Q: What are the starting sequences, and how does the binder sit?

A: The target is the ribonuclease VapC from Actinomycetes: MTYLLDTNVLSETRKRNADPGVREWMSGTPLTAVHLSALTIGEVGRGITKVRTRGDGRQADVFAEWLDNVVETYADRIAPVTVDVARAWADQDLATRGSAVDQLIAATAKVHGWTVITRNTKDFEHTGVAVINPFTG

The starting design is a 63-residue minibinder with two helices: DEDEEDYIYWLLKQLWILRKQLEKYYEKVKKNPGDEEAKEEIKMILKEMKMVMKALIKALKRL

This is the structural model for those sequences.
């Protein structure tokens, strides 16, 4: 079984006091089965830009180094937004509640037959993809 | 710096996870030397441990 993390799940893994369910799920899941969207890399990068812009350059540098390690670690397990993904997105039920990024993450998972790992399962309703919430709290 | 400490802690957690997964797949290969999927997991785990260790050394040198 193959998985796609949403941005919130990835960010949770960085926390010192990360949710125990997220921690356990990551520990028990084969490394080769876990993917990220290029959009998640972008969302985290946007957050780093915000931290830097407000004058917290040292904090931004630490987060940037973390993100660089994530990118290097996942390598070819970072899925691009392809034409097939864009077409799958166009075909989604218009009742979908998630943001455009959530919709594109769902479309990525749909194209590949992956399960989305997310805290916010409601955001993926009507997308036609399988979802798992690993959070316990 | 709390954010630097969180990053170092994250790297240590990755090494702990990778070690546990390495033990799991090593045992699988021991029981079935023909398990090519388990061997591929071992190769990926070792590659990631190397990258995490490099990042950890760099981060600890900043202390």
């Amino acid at each position: 079984m193959t998985y796609l993390l949403d941005t919130n799940v990835l960010s949770e893994t960085r926390k010192r006091n990360a949710d125990p369910g997220v921690r356990e799920w990551m520990s028990g899941t084969p490394l080769t089965a876990v993917h990220l969207s290029a959009l998640t890399i972008g969302e985290v990068g946007r957050g780093i830009t915000k931290v830097r812009t407000r004058g917290d350059g040292r904090q931004a540098d630490v987060f940037a180094e973390w993100l660089d390690n994530v990118v290097e670690t996942y390598a070819d397990r970072i899925a691009p937004v392809t034409v097939d993904v864009a077409r799958a997105w166009a075909d989604q039920d218009l009742a979908t509640r998630g943001s455009a990024v959530d919709q594109l993450i769902a479309a990525t998972a749909k194209v590949h037959g992956w399960t989305v790992i997310t805290r916010n399962t409601k955001d993926f309703e009507h997308t036609g993809v399988a979802v798992i919430n690993p959070f316990t709290g | 710096d709390e954010d630097e400490e969180d990053y170092i802690y994250w790297l240590l957690k990755q090494l702990w996870i990778l070690r546990k997964q390495l033990e799991k797949y090593y045992e699988k290969v021991k029981k079935n030397p023909g398990d090519e999927e388990a061997k591929e997991e071992i190769k990926m785990i070792l590659k990631e441990m190397k990258m995490v260790m490099k990042a950890l050394i760099k981060a600890l040198k900043r202390l």

It has no reliable predicted placement on the target. All structures and binding effects here, however plausible, are computed rather than measured.

Q: What does the binder mutant D1S+Y9M+W10Q do?

A: It is a poorer predicted binder than the start. It removes a charge at the N-terminus and two aromatic rings from the first helix, but neither design settles into a dependable pose, so contacts cannot explain the drop.

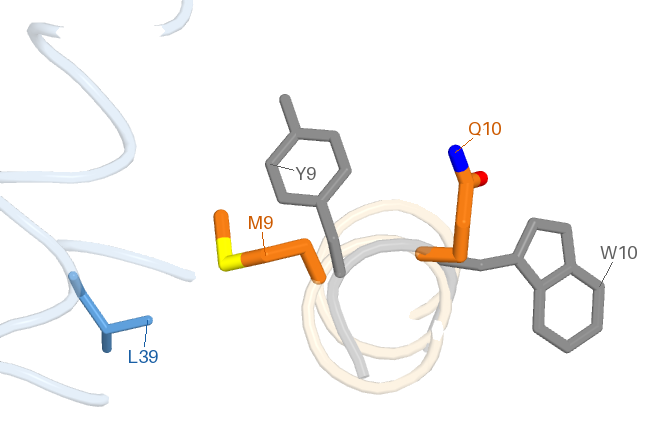
W10Q and Y9M near target L39, with the old binder laid onto the new pose, old side chains in gray, new ones in orange and target residues in blue. In every panel, a dashed line is a polar contact in that particular model; some don't hold up in repeat predictions, and the text doesn't count them.

Q: And D3E+E5Y+Q21L?

A: This mutant scores below the start. In the first helix, one acid lengthens, another becomes aromatic, and a polar amide turns hydrophobic. The placement stays uncertain, and no single substitution can be blamed.

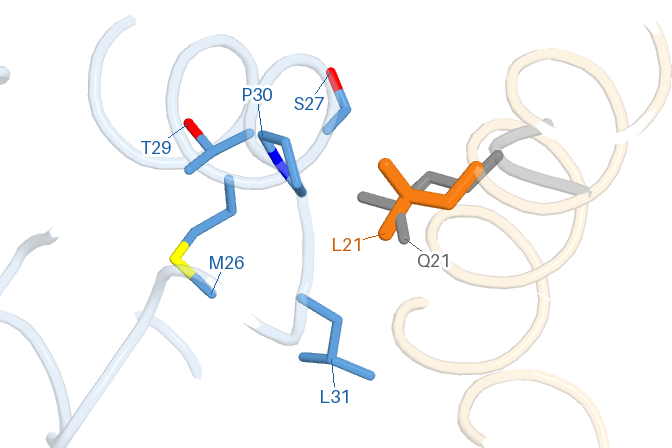
Q21L with target M26, S27, T29, P30 and L31.

Q: What about D6N+R62K?

A: It is predicted to impair binding relative to the start. The first helix loses a negative charge, while the end of the second keeps a positive one. Again there is no trustworthy interface to interpret.

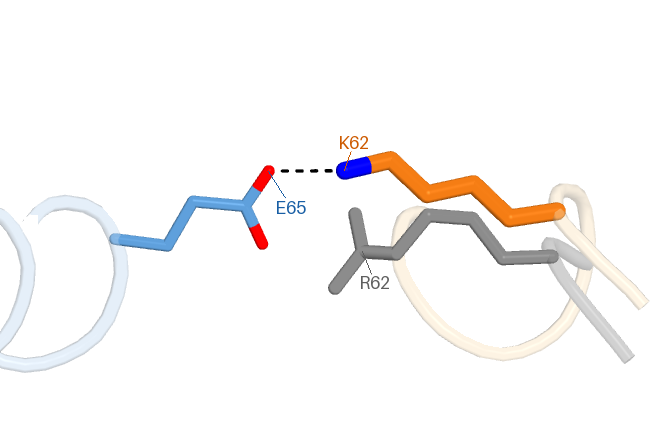
R62K with target E65.

Q: How does K58A+R62A fare?

A: It also scores below the start, which remains the best design so far. Two long, basic side chains in the second helix shrink to methyl groups, and the binder's position is still unresolved.

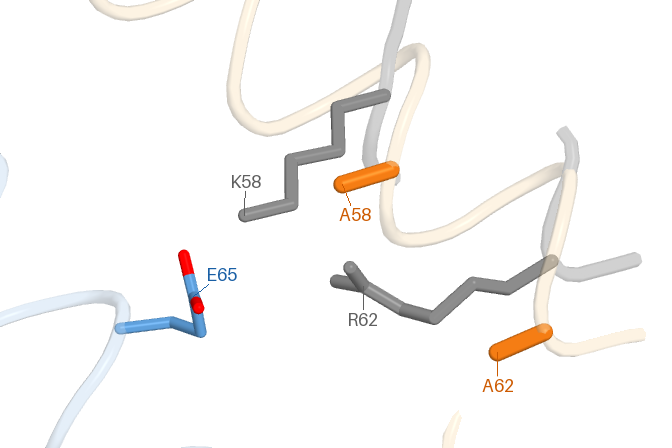
R62A and K58A with target E65.

Q: What happens with W10Y?

A: It is a better predicted binder and becomes the best design so far. The binder now takes a definite pose, with Y10 of its first helix resting against target T13, R14 and W66. Tyrosine keeps an aromatic face but is smaller than tryptophan and has a hydroxyl, which may suit this mix of polar and aromatic neighbors.

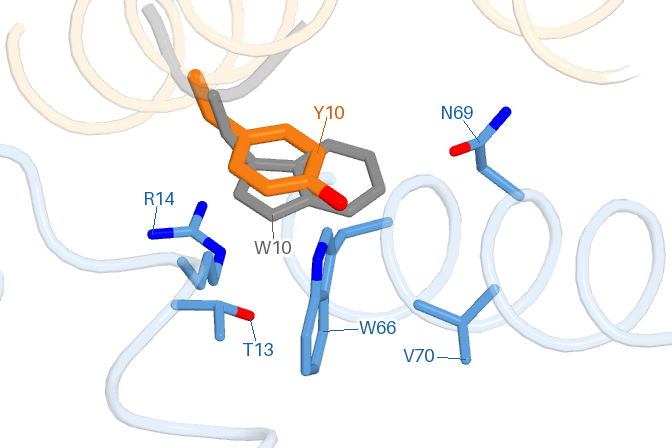
W10Y with target T13, R14, W66, N69 and V70.

Q: What does D3Y+I17M+V52H do on top of that?

A: It scores far above the best design so far, and all three substitutions carry forward. Binder Y3 keeps the aspartate's packing against target Q59 and V62 and adds a hydrogen bond to target D56. Binder M17 reaches target M26 as well as S27, where isoleucine met only S27. In the second helix, binder V52 only grazed target N69, whereas H52 hydrogen-bonds to it and lies against target T73. Longer reach and new polar partners plausibly help, though the credit cannot be divided.

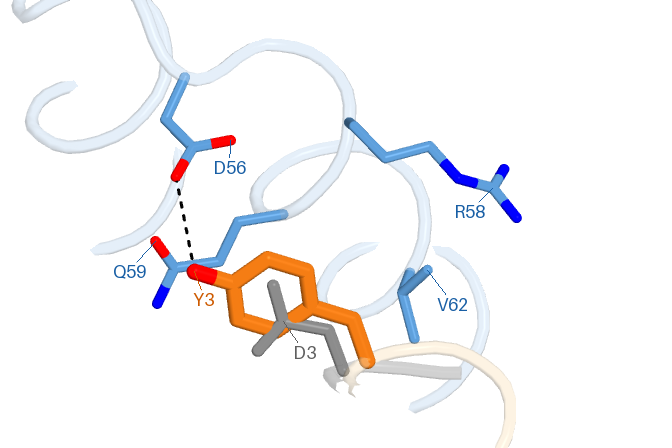
D3Y with target D56, R58, Q59 and V62.

Q: What about M17E?

A: It scores about level with the best design so far, so methionine stays. The glutamate trades packing against target M26 and S27 for a hydrogen bond to S27, and binder Q21 loses its hydrogen bond to the backbone of target T29. The gains and losses may roughly cancel.

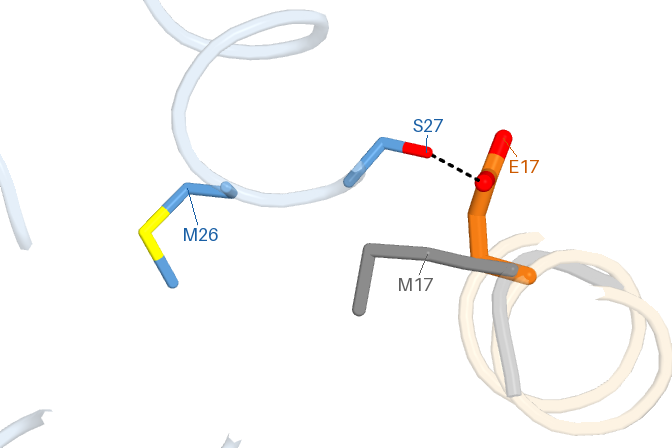
M17E with target M26 and S27.

Q: And Y9R?

A: Predicted binding is essentially unchanged, and the substitution is not kept. Binder Y9 lies against target R16, while arginine puts a like charge beside it. The hydrogen bond from binder H52 to target N69 also goes. Both changes look unfavorable, so the contacts do not explain the tie.

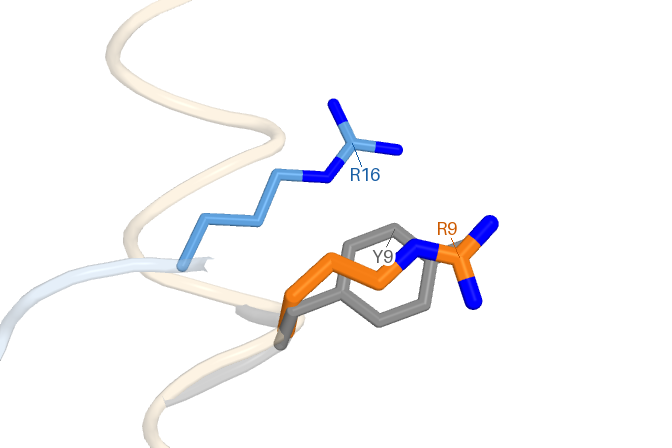
Y9R with target R16.

Q: How does E27G+K47R compare?

A: It is predicted to improve binding and becomes the best design so far. Binder position 27 has no stable target contact with either residue. In the second helix, K47 merely brushed target A75, but R47 hydrogen-bonds to the backbone of target E72 and T73. Arginine's guanidinium group is well suited to bridging backbone carbonyls, making it the likelier contributor, although neither substitution appears alone.

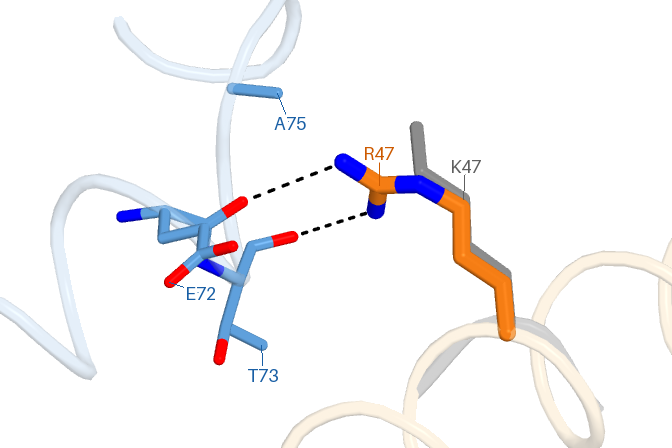
K47R with target E72, T73 and A75.

Q: What comes of E5D+D6E?

A: The mutant roughly ties the best design so far and is set aside. Binder position 5 loses a faint contact with target R16, and the salt bridge from binder position 6 moves from target R16 to R14. With neighboring arginines on offer, either length of acid apparently finds a partner.

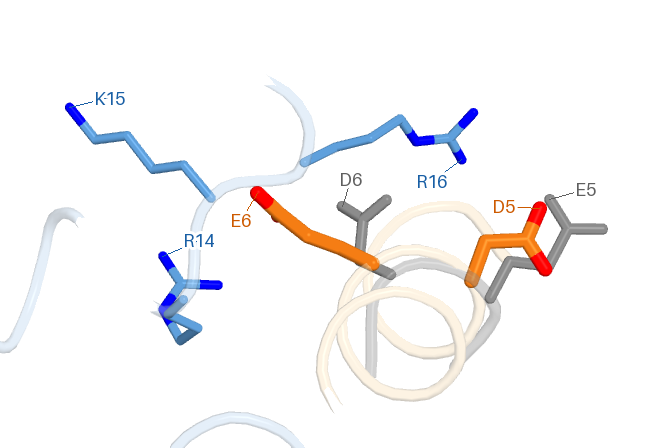
D6E and E5D with target R14, K15 and R16.

Q: And E48V+A55F?

A: This is a better predicted binder, and it takes over as the best design so far. Binder V48 gives up the glutamate's salt bridge to target R77 but still sits against target L31 and T73, where a nonpolar side chain may fit more comfortably. Binder A55 hardly reached target N69, while F55 spreads across target E65, D68, N69 and E72, plausibly covering the carbon-rich parts of those side chains. Binder K54 also gains a salt bridge to target E72, though binder L18 and E41 lose packing against target L31 and T32, respectively. The gain belongs to the pair.

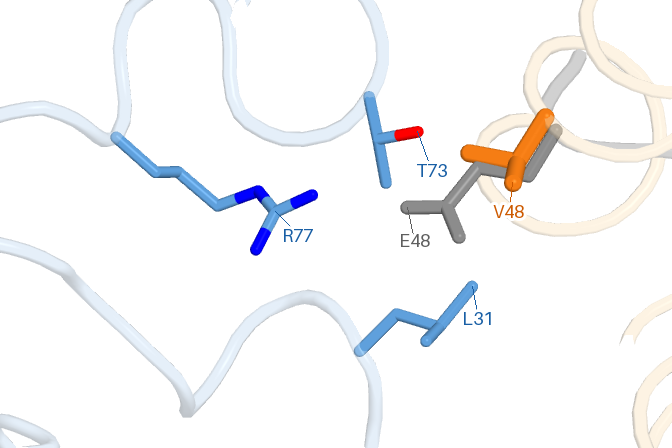
E48V with target L31, T73 and R77.

Q: What does H52F do?

A: It scores far below the best design so far. Binder H52 hydrogen-bonds to target N69 and packs against N69 and T73, whereas phenylalanine holds no lasting contact. The pose shifts, pulling binder D1 and Y3 from their partners at target R58, Q59 and V62. A larger, nonpolar ring may fit this polar spot badly. The lost hydrogen bond is probably not the whole reason, since Y9R loses it without penalty.

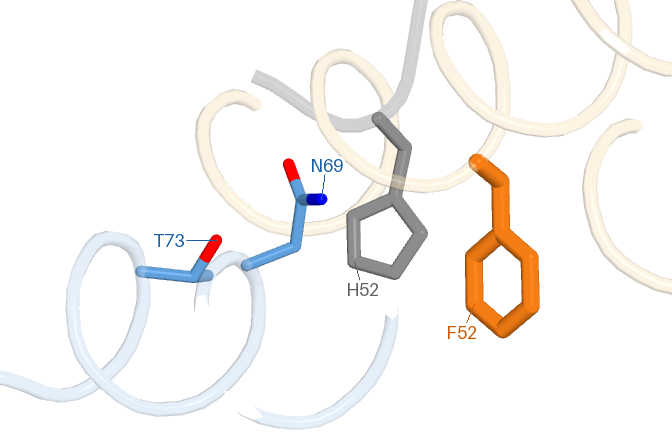
H52F with target N69 and T73.

Q: What about E5F?

A: It is a much poorer predicted binder than the best design so far. Binder E5 only skims target R16, and F5 has no steady partner, yet the binder moves, with D1 leaving target R58 and Y3 leaving target Q59. Local contacts do not account for so large an effect. An acid may help indirectly here, since the mutant containing E5D holds level and the one containing E5Y falls.

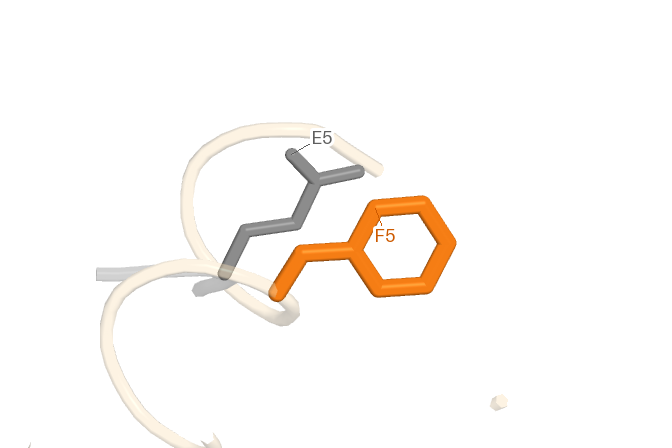
E5F, with the old binder laid onto the new pose and no target residue close enough to be drawn.

Q: How does M44F+F55W fare?

A: It is predicted to impair binding severely, so the best design so far stands. Binder M44 lies against target L31, T32 and R77, while F44 loses L31 and picks up target T73 and Y74. Binder W55 abandons the phenylalanine's patch on target E65, D68, N69 and E72 for target W66. The pose changes, again breaking contacts with target R58 and Q59. Added bulk may prevent the original fit, but either substitution could be responsible.

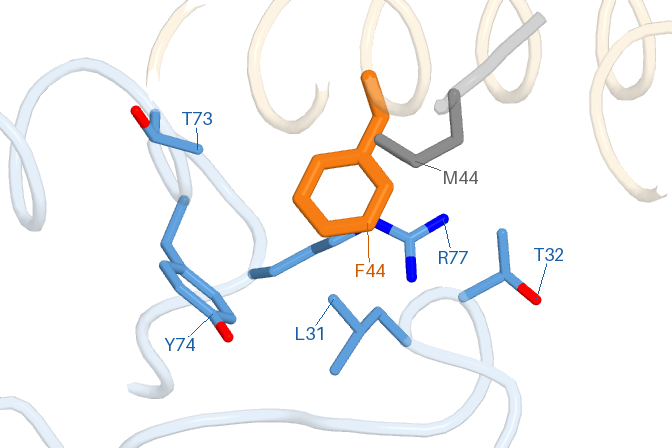
M44F with target L31, T32, T73, Y74 and R77.

Q: And K58R?

A: It makes little predicted difference, and lysine stays. Near the end of the binder's second helix, either residue forms a salt bridge with target E65, though arginine loses the lysine's packing there. The positive charge seems to matter more than its shape.

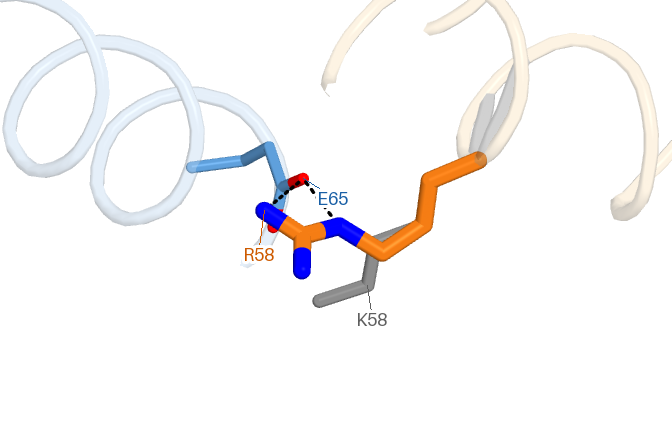
K58R with target E65.

Q: What happens with M44E?

A: It scores above the best design so far and replaces it. Binder E44 keeps the packing against target L31 and T32 and turns a simple contact with target R77 into a salt bridge. That gives R77 the acidic partner it has lacked since E48V, a likely reason for the gain. Binder L18 and E41 also regain their packing against target L31 and T32, while binder H52 loses touch with target T73.

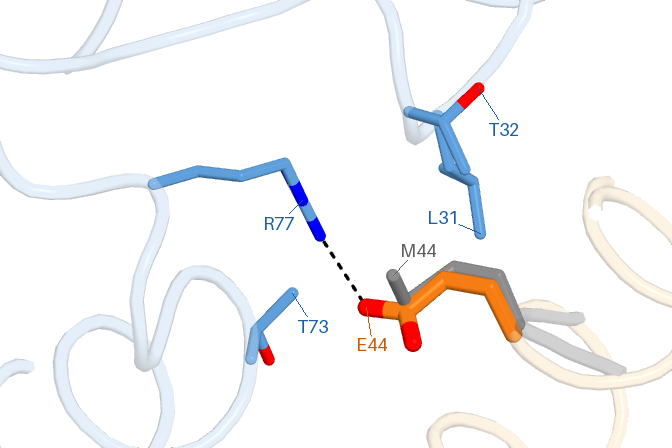
M44E with target L31, T32, T73 and R77.

Q: What about E5D+Y9W+M17E?

A: It scores about the same as the best design so far and is not carried forward. Binder D5 forms a salt bridge with target R16, and binder W9 lies against that arginine as tyrosine did. Binder E17 again swaps packing on target M26 and S27 for a hydrogen bond to S27. These positions seem to accept such alternatives without a net benefit.

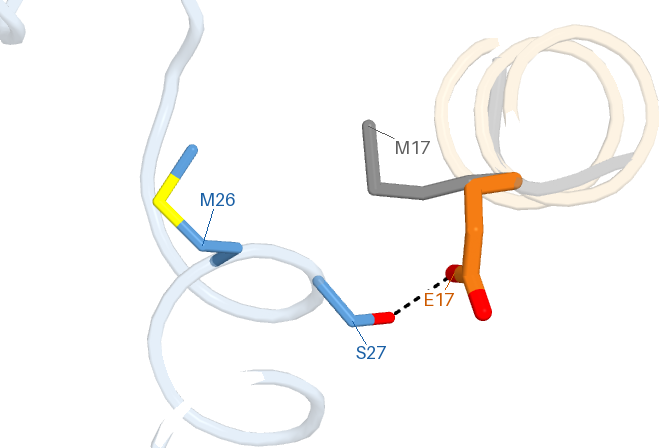
M17E with target M26 and S27.

Q: And D1W+L18K+V48S?

A: It is a poorer predicted binder than the best design so far. Binder W1 loses the aspartate's salt bridge to target R58 and scarcely contacts it. Binder K18 still meets target L31 but brings a charge to that hydrophobic side chain, and the small, polar binder S48 only grazes target L31 and T73. Binder Y25 and E41 also lose packing against target P30 and T32, respectively. Any of these could contribute, and new contacts elsewhere evidently do not compensate.

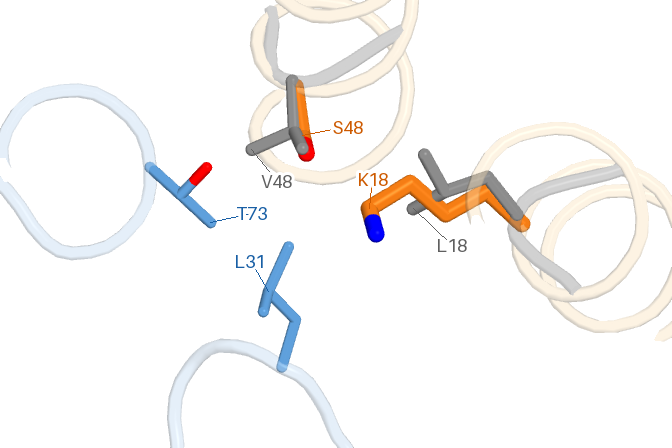
V48S and L18K with target L31 and T73.

Q: Which design is best overall?

A: The one carrying D3Y+W10Y+I17M+E27G+M44E+K47R+E48V+V52H+A55F, which scores far above the start and has a confidently predicted interface. Its sequence is: DEYEEDYIYYLLKQLWMLRKQLEKYYGKVKKNPGDEEAKEEIKEILRVMKMHMKFLIKALKRL

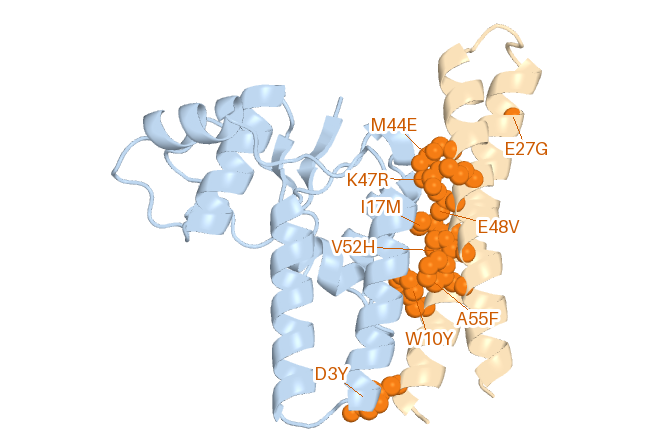
The whole final complex, with the target in pale blue, the binder in pale orange and side chains that differ from the start as orange spheres.

Q: What does this target want from a binder?

A: On the binder's first helix, the predictions favor tyrosine at position 10 against target T13, R14 and W66, and support tyrosine at 3 beside target Q59 and V62. Acids at binder positions 1 and 6 pair with target R58 and R16, while positions 9 and 17 tolerate some variety. Around target L31, the favored design places nonpolar side chains at binder positions 18, 45 and 48.

On the second helix, the predictions favor glutamate at 44 for target R77, arginine at 47 for the backbone of target E72 and T73, histidine at 52 for target N69, and phenylalanine at 55 across the target helix from E65 to E72. Basic residues at binder positions 54 and 62 complement target E72 and E65.

The clearest things to avoid are phenylalanine at binder position 5 or 52 and the combination of larger rings at 44 and 55, each of which displaces the modelled pose. With less certainty, the predictions also discourage removing the acid at position 1 while making the side chains around target L31 polar.